Client: The target is a cupin domain-containing protein from flowering plants, annotated as (S)-ureidoglycine aminohydrolase: MAPKGPSRHGAPFAVNRWGCPPSKFPWTYSAKETCYLLKGKVKVYPEGSADEYVEIKAGDFVVFPKGMSCTWDVSETVDKHYNFE

The starting nanobody, numbered sequentially along its chain, is: QVQLQESGGGLEQAGDSLRLSCAASGLTSSDGDMGWFRQAPGKEREFVAYIFSSSGSTYYTNSVKGRFTISRDNAKNTVYLQMNSLKPEDTAVYYCARKNLSKTGPPSEDSYYWGQGTQVTVSS

Computed backbone of the complex, before any changes:
Amino acid sequence: MAPKGPSRHGAPFAVNRWGCPPSKFPWTYSAKETCYLLKGKVKVYPEGSADEYVEIKAGDFVVFPKGMSCTWDVSETVDKHYNFE
Amino acid sequence: QVQLQESGGGLEQAGDSLRLSCAASGLTSSDGDMGWFRQAPGKEREFVAYIFSSSGSTYYTNSVKGRFTISRDNAKNTVYLQMNSLKPEDTAVYYCARKNLSKTGPPSEDSYYWGQGTQVTVSS
Repeated sequence: MAPKGPSRHGAPFAVNRWGCPPSKFPWTYSAKETCYLLKGKVKVYPEGSADEYVEIKAGDFVVFPKGMSCTWDVSETVDKHYNFE
Repeated sequence: QVQLQESGGGLEQAGDSLRLSCAASGLTSSDGDMGWFRQAPGKEREFVAYIFSSSGSTYYTNSVKGRFTISRDNAKNTVYLQMNSLKPEDTAVYYCARKNLSKTGPPSEDSYYWGQGTQVTVSS
């Protein structure tokens, strides 16, 4: 058993933390990823979709399946917690 | 051990065409996205062109869209970058990249295996 999320013993809350400035880039998930967006705004276009996307903004919780290919269109600097399986 | 070797770089004039090749060896799987990145002197390495292994779909940075074409020959474990209508701004070392499927987490330098690079220089 491994607890998820921050520890009351002062372990860094951002152990699995990542961010980037506004940008556009391709990505493929090597593992299932759980994402909680702390800051920013991004449109995630699944591969093969020119106009279908999921918009993710601060406060959103999203799960990306293993093997998902997509492009990220970041419009506001993102900062997120993530976990993978 | 995965190894990537770029070739085809050289000195060109603006408006010329050039084709880069990247041969891969030591692969344990035929899966894995491939792409081209470039680094101009004094600048960070930047994404240029990408081909997804799942479908073969391609994606390009805006400055090369319509001019560059990435393609892949799986039988030869080789990826190509056809560069048309070259501009001086395309001057850079071009790196081949292959997604490292054993790495998880968000984008970082460790997300890919990298080649040693091939120089492309475009004069006006």

Where does it sit?

Consultant: On a mostly β-strand surface, where the target presents a hydrophobic patch of Trp18, Phe25, Pro26, Trp27, Tyr82 and Phe84, bordered by polar Thr28, Ser30 and Glu47. The nanobody's CDR2 lies over Pro26 and Glu47, and CDR3 covers the aromatic rings. Every structure and effect here comes from a computed model of the interface rather than a measurement.

Client: What happens with F52N in CDR2 and Y112N in CDR3?

Consultant: Predicted binding is much weaker, and the nanobody has no reliable placement. Its Phe52 normally rests against target Pro26, Glu47 and Ser69, while Tyr112 only grazes Pro26 and Trp27. Small, polar asparagine probably cannot replace that ring surface, though the two effects are inseparable here.

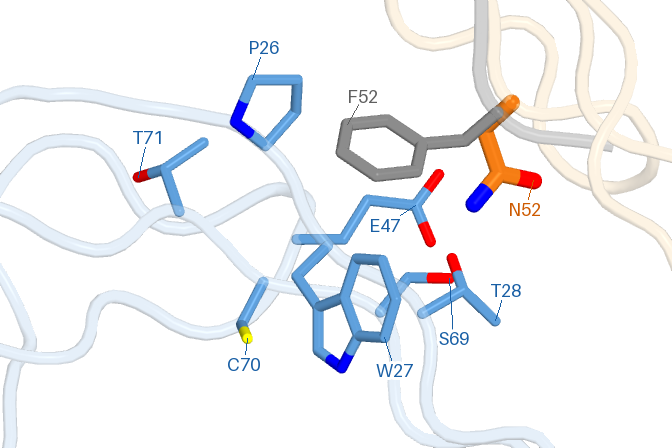
F52N, overlaid on the parent pose near target Pro26, Glu47 and Ser69, with the old side chain gray, the new one orange and target residues blue. Throughout, dashed lines are the polar contacts of just the one model drawn; only those that persist from model to model count as bonds in the text.

Client: And P106A in CDR3?

Consultant: This replacement is expected to reduce affinity sharply. Pro106 nestles against the target's Trp18 and Tyr82; with alanine, the complex becomes uncertain. Proline both stacks against aromatic rings and stiffens a loop, and either role could matter.

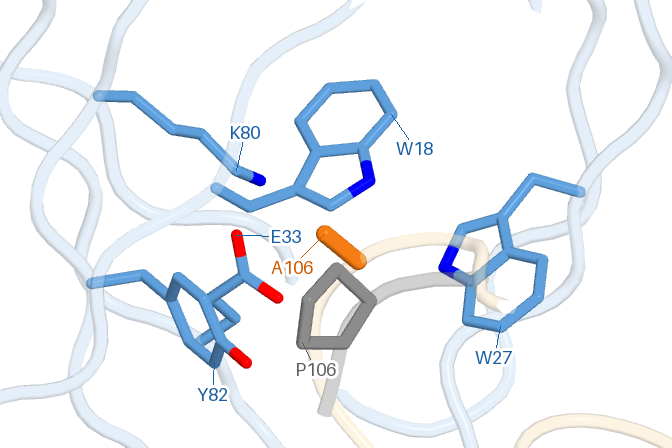
P106A beside target Trp18, Trp27, Lys80 and Tyr82.

Client: How about Y50W with S57R, both in CDR2?

Consultant: Predicted binding is far weaker. Trp50 still meets target Pro26, but Arg57 lies against Gly48, giving up serine's hydrogen bond and packing with Glu47. The nanobody's Tyr59 also loses Phe25, and its Lys99 loses a hydrogen bond to Thr28. The added bulk may unsettle the fit.

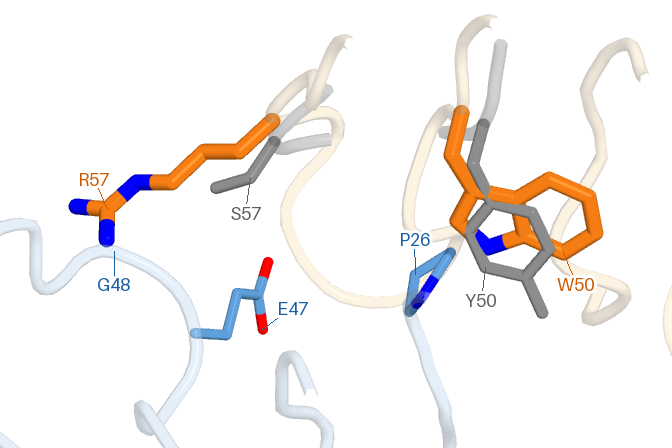
Y50W and S57R with target Pro26, Glu47 and Gly48.

Client: What about Y59W in CDR2 with L101I in CDR3?

Consultant: The pair is expected to enhance affinity, and this design becomes the parent sequence. Trp59 keeps tyrosine's partners, target Phe25, Pro26 and Thr71, while position 101 only brushes Ser30 either way. Framework Phe47 now reaches Phe25, although framework Lys65 comes near the target's like-charged Lys24. A broader ring plausibly covers the patch better, but neither replacement appears alone.

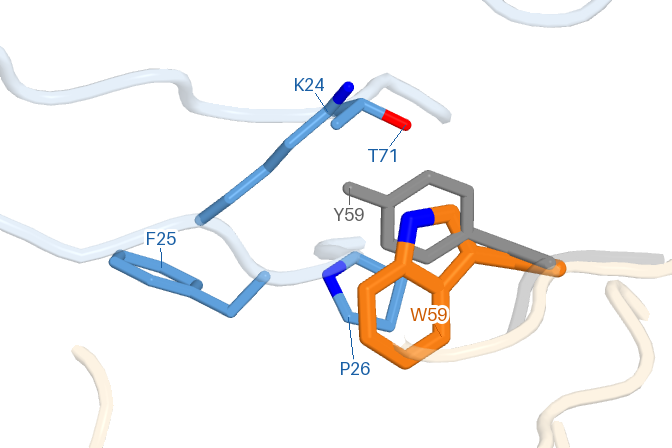
Y59W with target Lys24, Phe25, Pro26 and Thr71.

Client: On that parent, what do F52A and S57R do?

Consultant: They make predicted binding much weaker, with no dependable docking arrangement. Alanine removes the ring lying on target Pro26, and arginine displaces the serine bonded to Glu47. Either could be responsible.

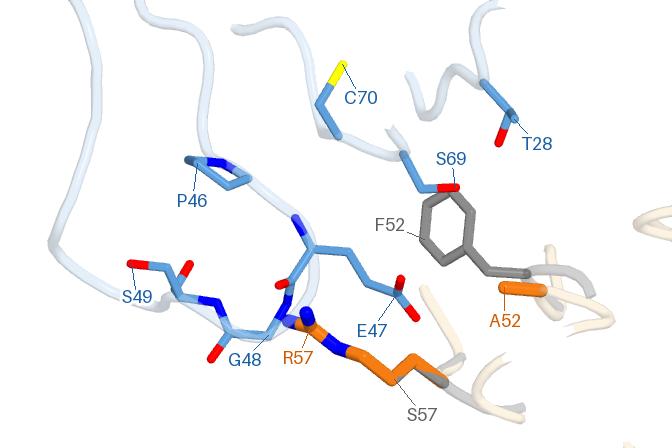
F52A and S57R, overlaid on the parent pose near target Glu47, Gly48 and Ser69.

Client: And Y50K?

Consultant: It is expected to reduce affinity greatly. Tyr50 lies against target Pro26, whereas the lysine design finds no convincing position. A flexible, charged chain seems a poor substitute for a flat ring on this nonpolar surface.

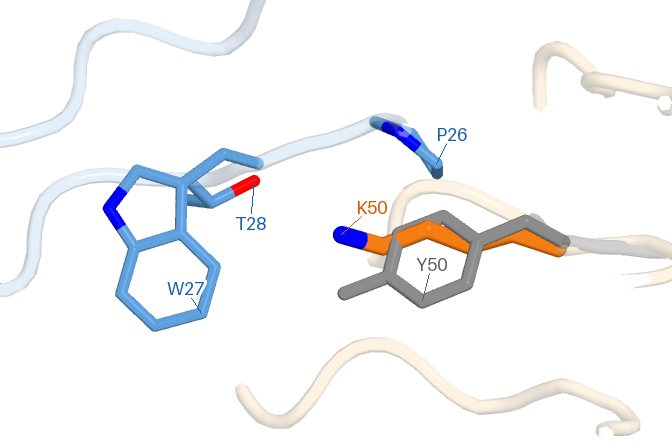
Y50K near target Pro26, Trp27 and Thr28.

Client: What about Y50F with Y112K?

Consultant: Predicted binding is far weaker, and the pose is unresolved. Phe50 keeps a ring and sheds only a hydroxyl, while Lys112 puts a charge where the parent's tyrosine now leans on target Trp27. The latter looks more disruptive, but the hydroxyl could matter too.

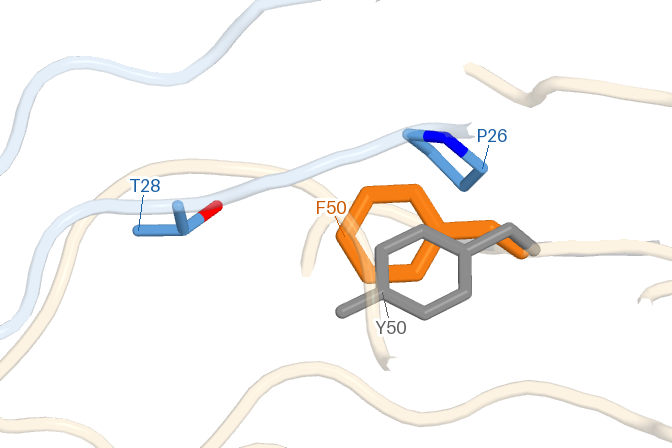
Y50F, overlaid on the parent pose beside target Pro26 and Thr28.

Client: How do K99L and T104P fare in CDR3?

Consultant: A large drop in affinity is expected, with no trustworthy complex. Lys99 lies along target Trp27 and hydrogen-bonds to Ser30 and the Thr28 backbone, bonds that leucine's side chain cannot make. Thr104 contacts Ala31 and Phe84, and proline there may also distort the loop.

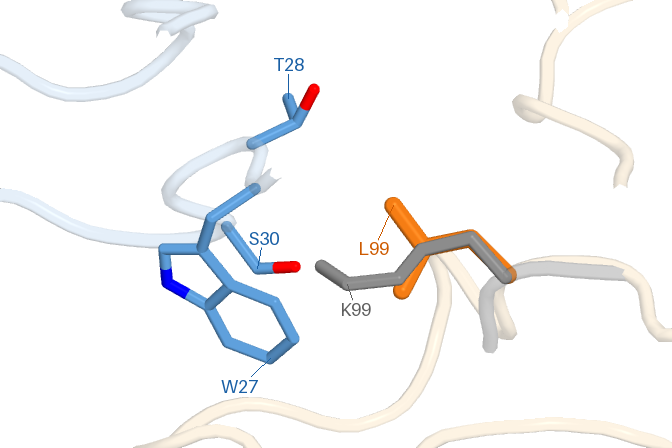
K99L, overlaid on the parent pose near target Trp27, Thr28 and Ser30.

Client: And G105V with Y112L?

Consultant: Predicted binding is much weaker, and the placement is uncertain. Gly105 skims target Trp27, Tyr82 and Phe84, so branched valine may crowd them or hinder the turn. Leu112 stays hydrophobic but offers Trp27 no aromatic ring.

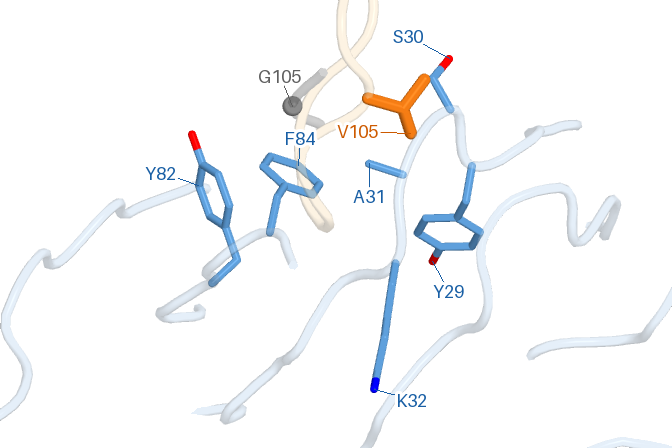
G105V, overlaid on the parent pose near target Ala31, Tyr82 and Phe84.

Client: What does D33Y do in CDR1?

Consultant: It is expected to reduce affinity substantially. Asp33 hydrogen-bonds to target Thr28, and tyrosine leaves the nanobody without a settled pose. A short acceptor probably fits where a large ring cannot.

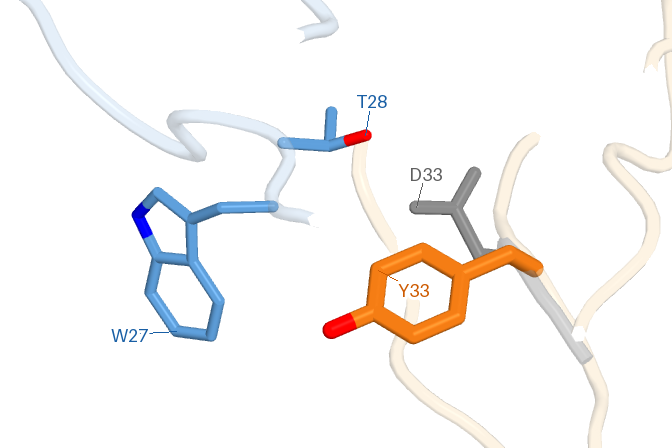
D33Y, overlaid on the parent pose beside target Trp27 and Thr28.

Client: What about P106T with Y112E?

Consultant: Predicted binding is far weaker, with no credible arrangement. The design removes proline from target Trp18 and Tyr82 and swaps the ring beside Trp27 for an acid. Both plausibly suit aromatic surfaces poorly, and the earlier P106A design suggests that losing proline could suffice.

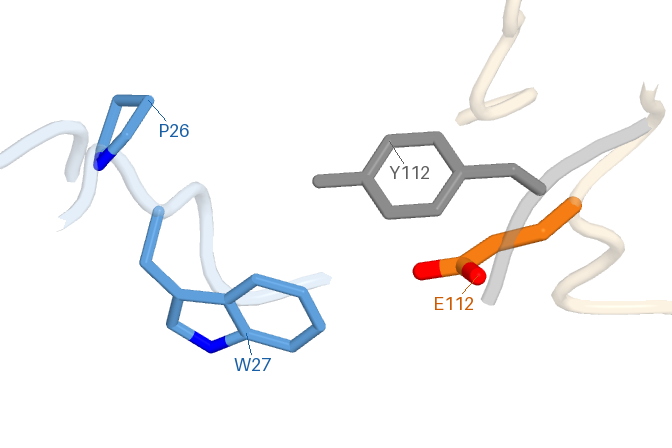
Y112E, overlaid on the parent pose near target Pro26 and Trp27.

Client: And T104G?

Consultant: Predicted binding is stronger, so this becomes the parent sequence. Glycine retains only a light touch on target Ala31 and Phe84, where threonine packs, and the nanobody's Lys103 loses its backbone hydrogen bond to Ser30. However, Pro106 gains contact with target Lys80. The contacts alone hardly explain the gain; perhaps a freer backbone lets the loop seat better.

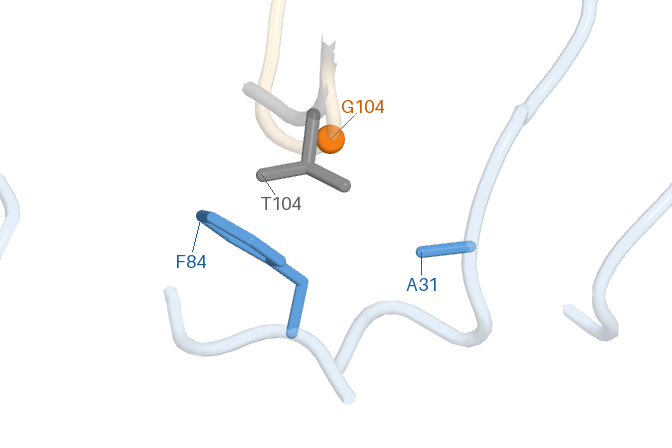
T104G with target Ala31 and Phe84.

Client: What does P107N do in the same loop?

Consultant: It is expected to reduce affinity severely. Pro107 fits among target Trp18, Phe25 and Trp27 and makes a backbone hydrogen bond to Trp18. Asparagine loses that bond and Trp27. Pro106 takes over both and reaches Phe25, but leaves Tyr82. The loop appears to slip, with one proline unable to fill both places.

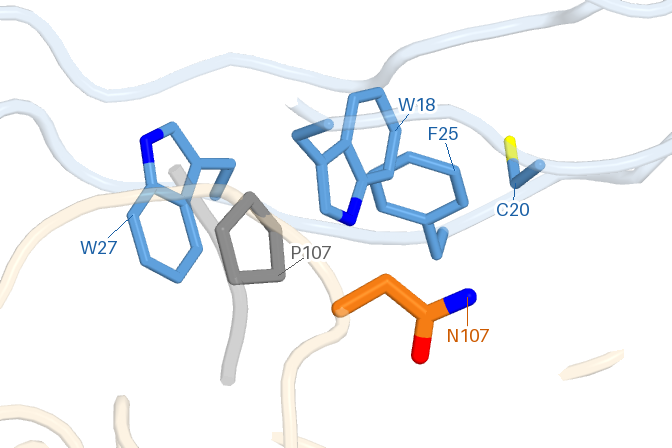
P107N among target Trp18, Phe25 and Trp27.

Client: How about S57M?

Consultant: Predicted binding is essentially unchanged, and the parent keeps serine. Methionine drops the hydrogen bond to target Glu47 but packs against both Glu47 and Gly48, which may compensate. Losing that bond is therefore unlikely to explain the S57R designs by itself.

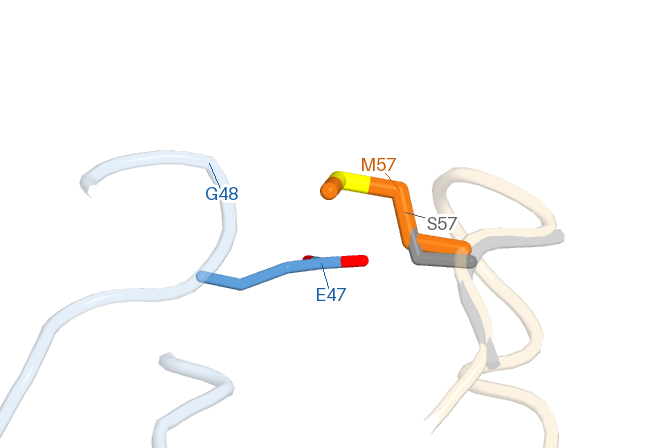
S57M beside target Glu47 and Gly48.

Client: And Y50N with G104E?

Consultant: Together they are expected to reduce affinity markedly. Asn50 still touches target Pro26, Glu104 restores packing on Ala31 and Phe84, and the nanobody's Ser57 loses its packing on Glu47. Contact need not mean good fit: asparagine offers less nonpolar surface, and glutamate brings charge to hydrophobic neighbours. Either may contribute.

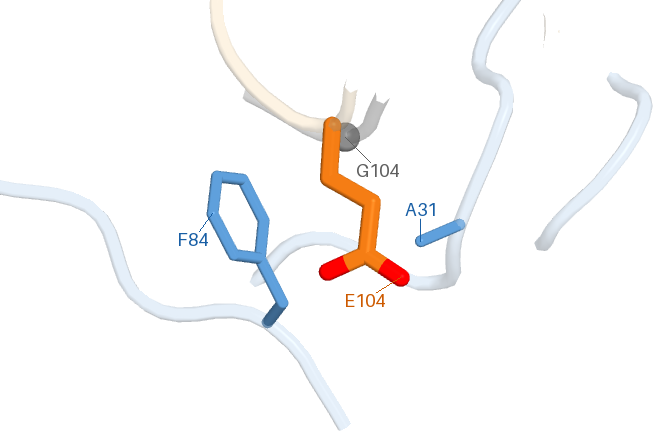
G104E with target Ala31 and Phe84.

Client: What about S55K in CDR2 with Y112F?

Consultant: Predicted binding is stronger, and both replacements are kept. Where Ser55 hydrogen-bonds to target Glu47, lysine packs against it and bonds through the backbone. The nanobody's Ser54 gains hydrogen bonds to Glu47 and Ser69, and Ser57 adds a backbone bond to Glu47. Phe112 stays on Trp27, suggesting the hydroxyl is dispensable. The richer network may explain the gain, though the credit cannot be divided.

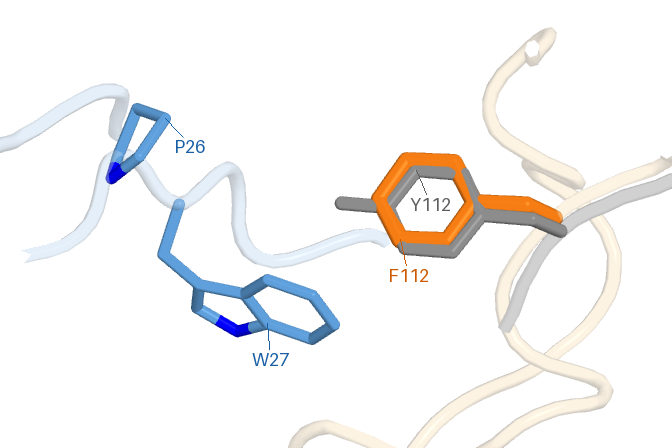
Y112F beside target Pro26 and Trp27.

Client: Which design is best overall?

Consultant: That one, carrying S55K, Y59W, L101I, T104G and Y112F. Its predicted binding is much stronger than the start's, and its interface is confidently modelled. It also meets the target's N-terminus: the nanobody's Arg45 makes a backbone hydrogen bond with Ala2, Phe47 covers Ala2 and Pro3, and Glu109 forms a salt bridge with Lys4.

Its sequence is: QVQLQESGGGLEQAGDSLRLSCAASGLTSSDGDMGWFRQAPGKEREFVAYIFSSKGSTWYTNSVKGRFTISRDNAKNTVYLQMNSLKPEDTAVYYCARKNISKGGPPSEDSFYWGQGTQVTVSS

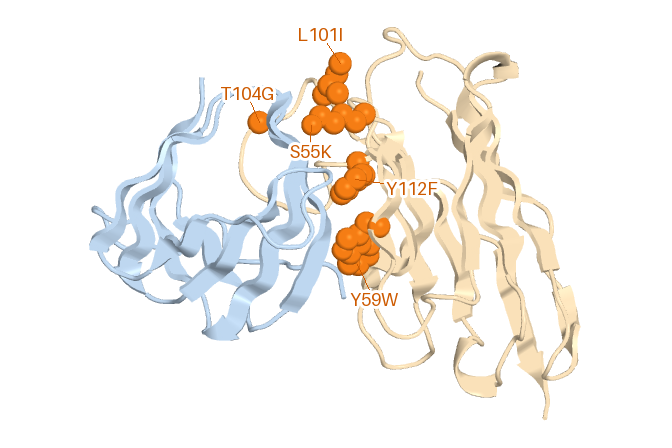
The final complex, with the target pale blue, the nanobody pale orange and side chains differing from the start as orange spheres.

Client: So what does this target want from a binder?

Consultant: The predictions favor rings on its hydrophobic patch: Tyr50, Phe52 and Trp59 around target Pro26, prolines at 106 and 107 against Trp18 and its aromatic neighbours, and an aromatic at 112 beside Trp27. At the polar rim, they favor Asp33 and Lys99 bonding to Thr28, and CDR2 hydrogen bonds around Glu47, with methionine tolerated at 57. Glycine suits 104 and possibly 105.

They argue most clearly against replacing either proline, putting lysine at 50 or putting tyrosine at 33. Losing the rings at 52 or 112, adding arginine at 57 and removing Lys99 also look risky, though that evidence comes only from paired replacements.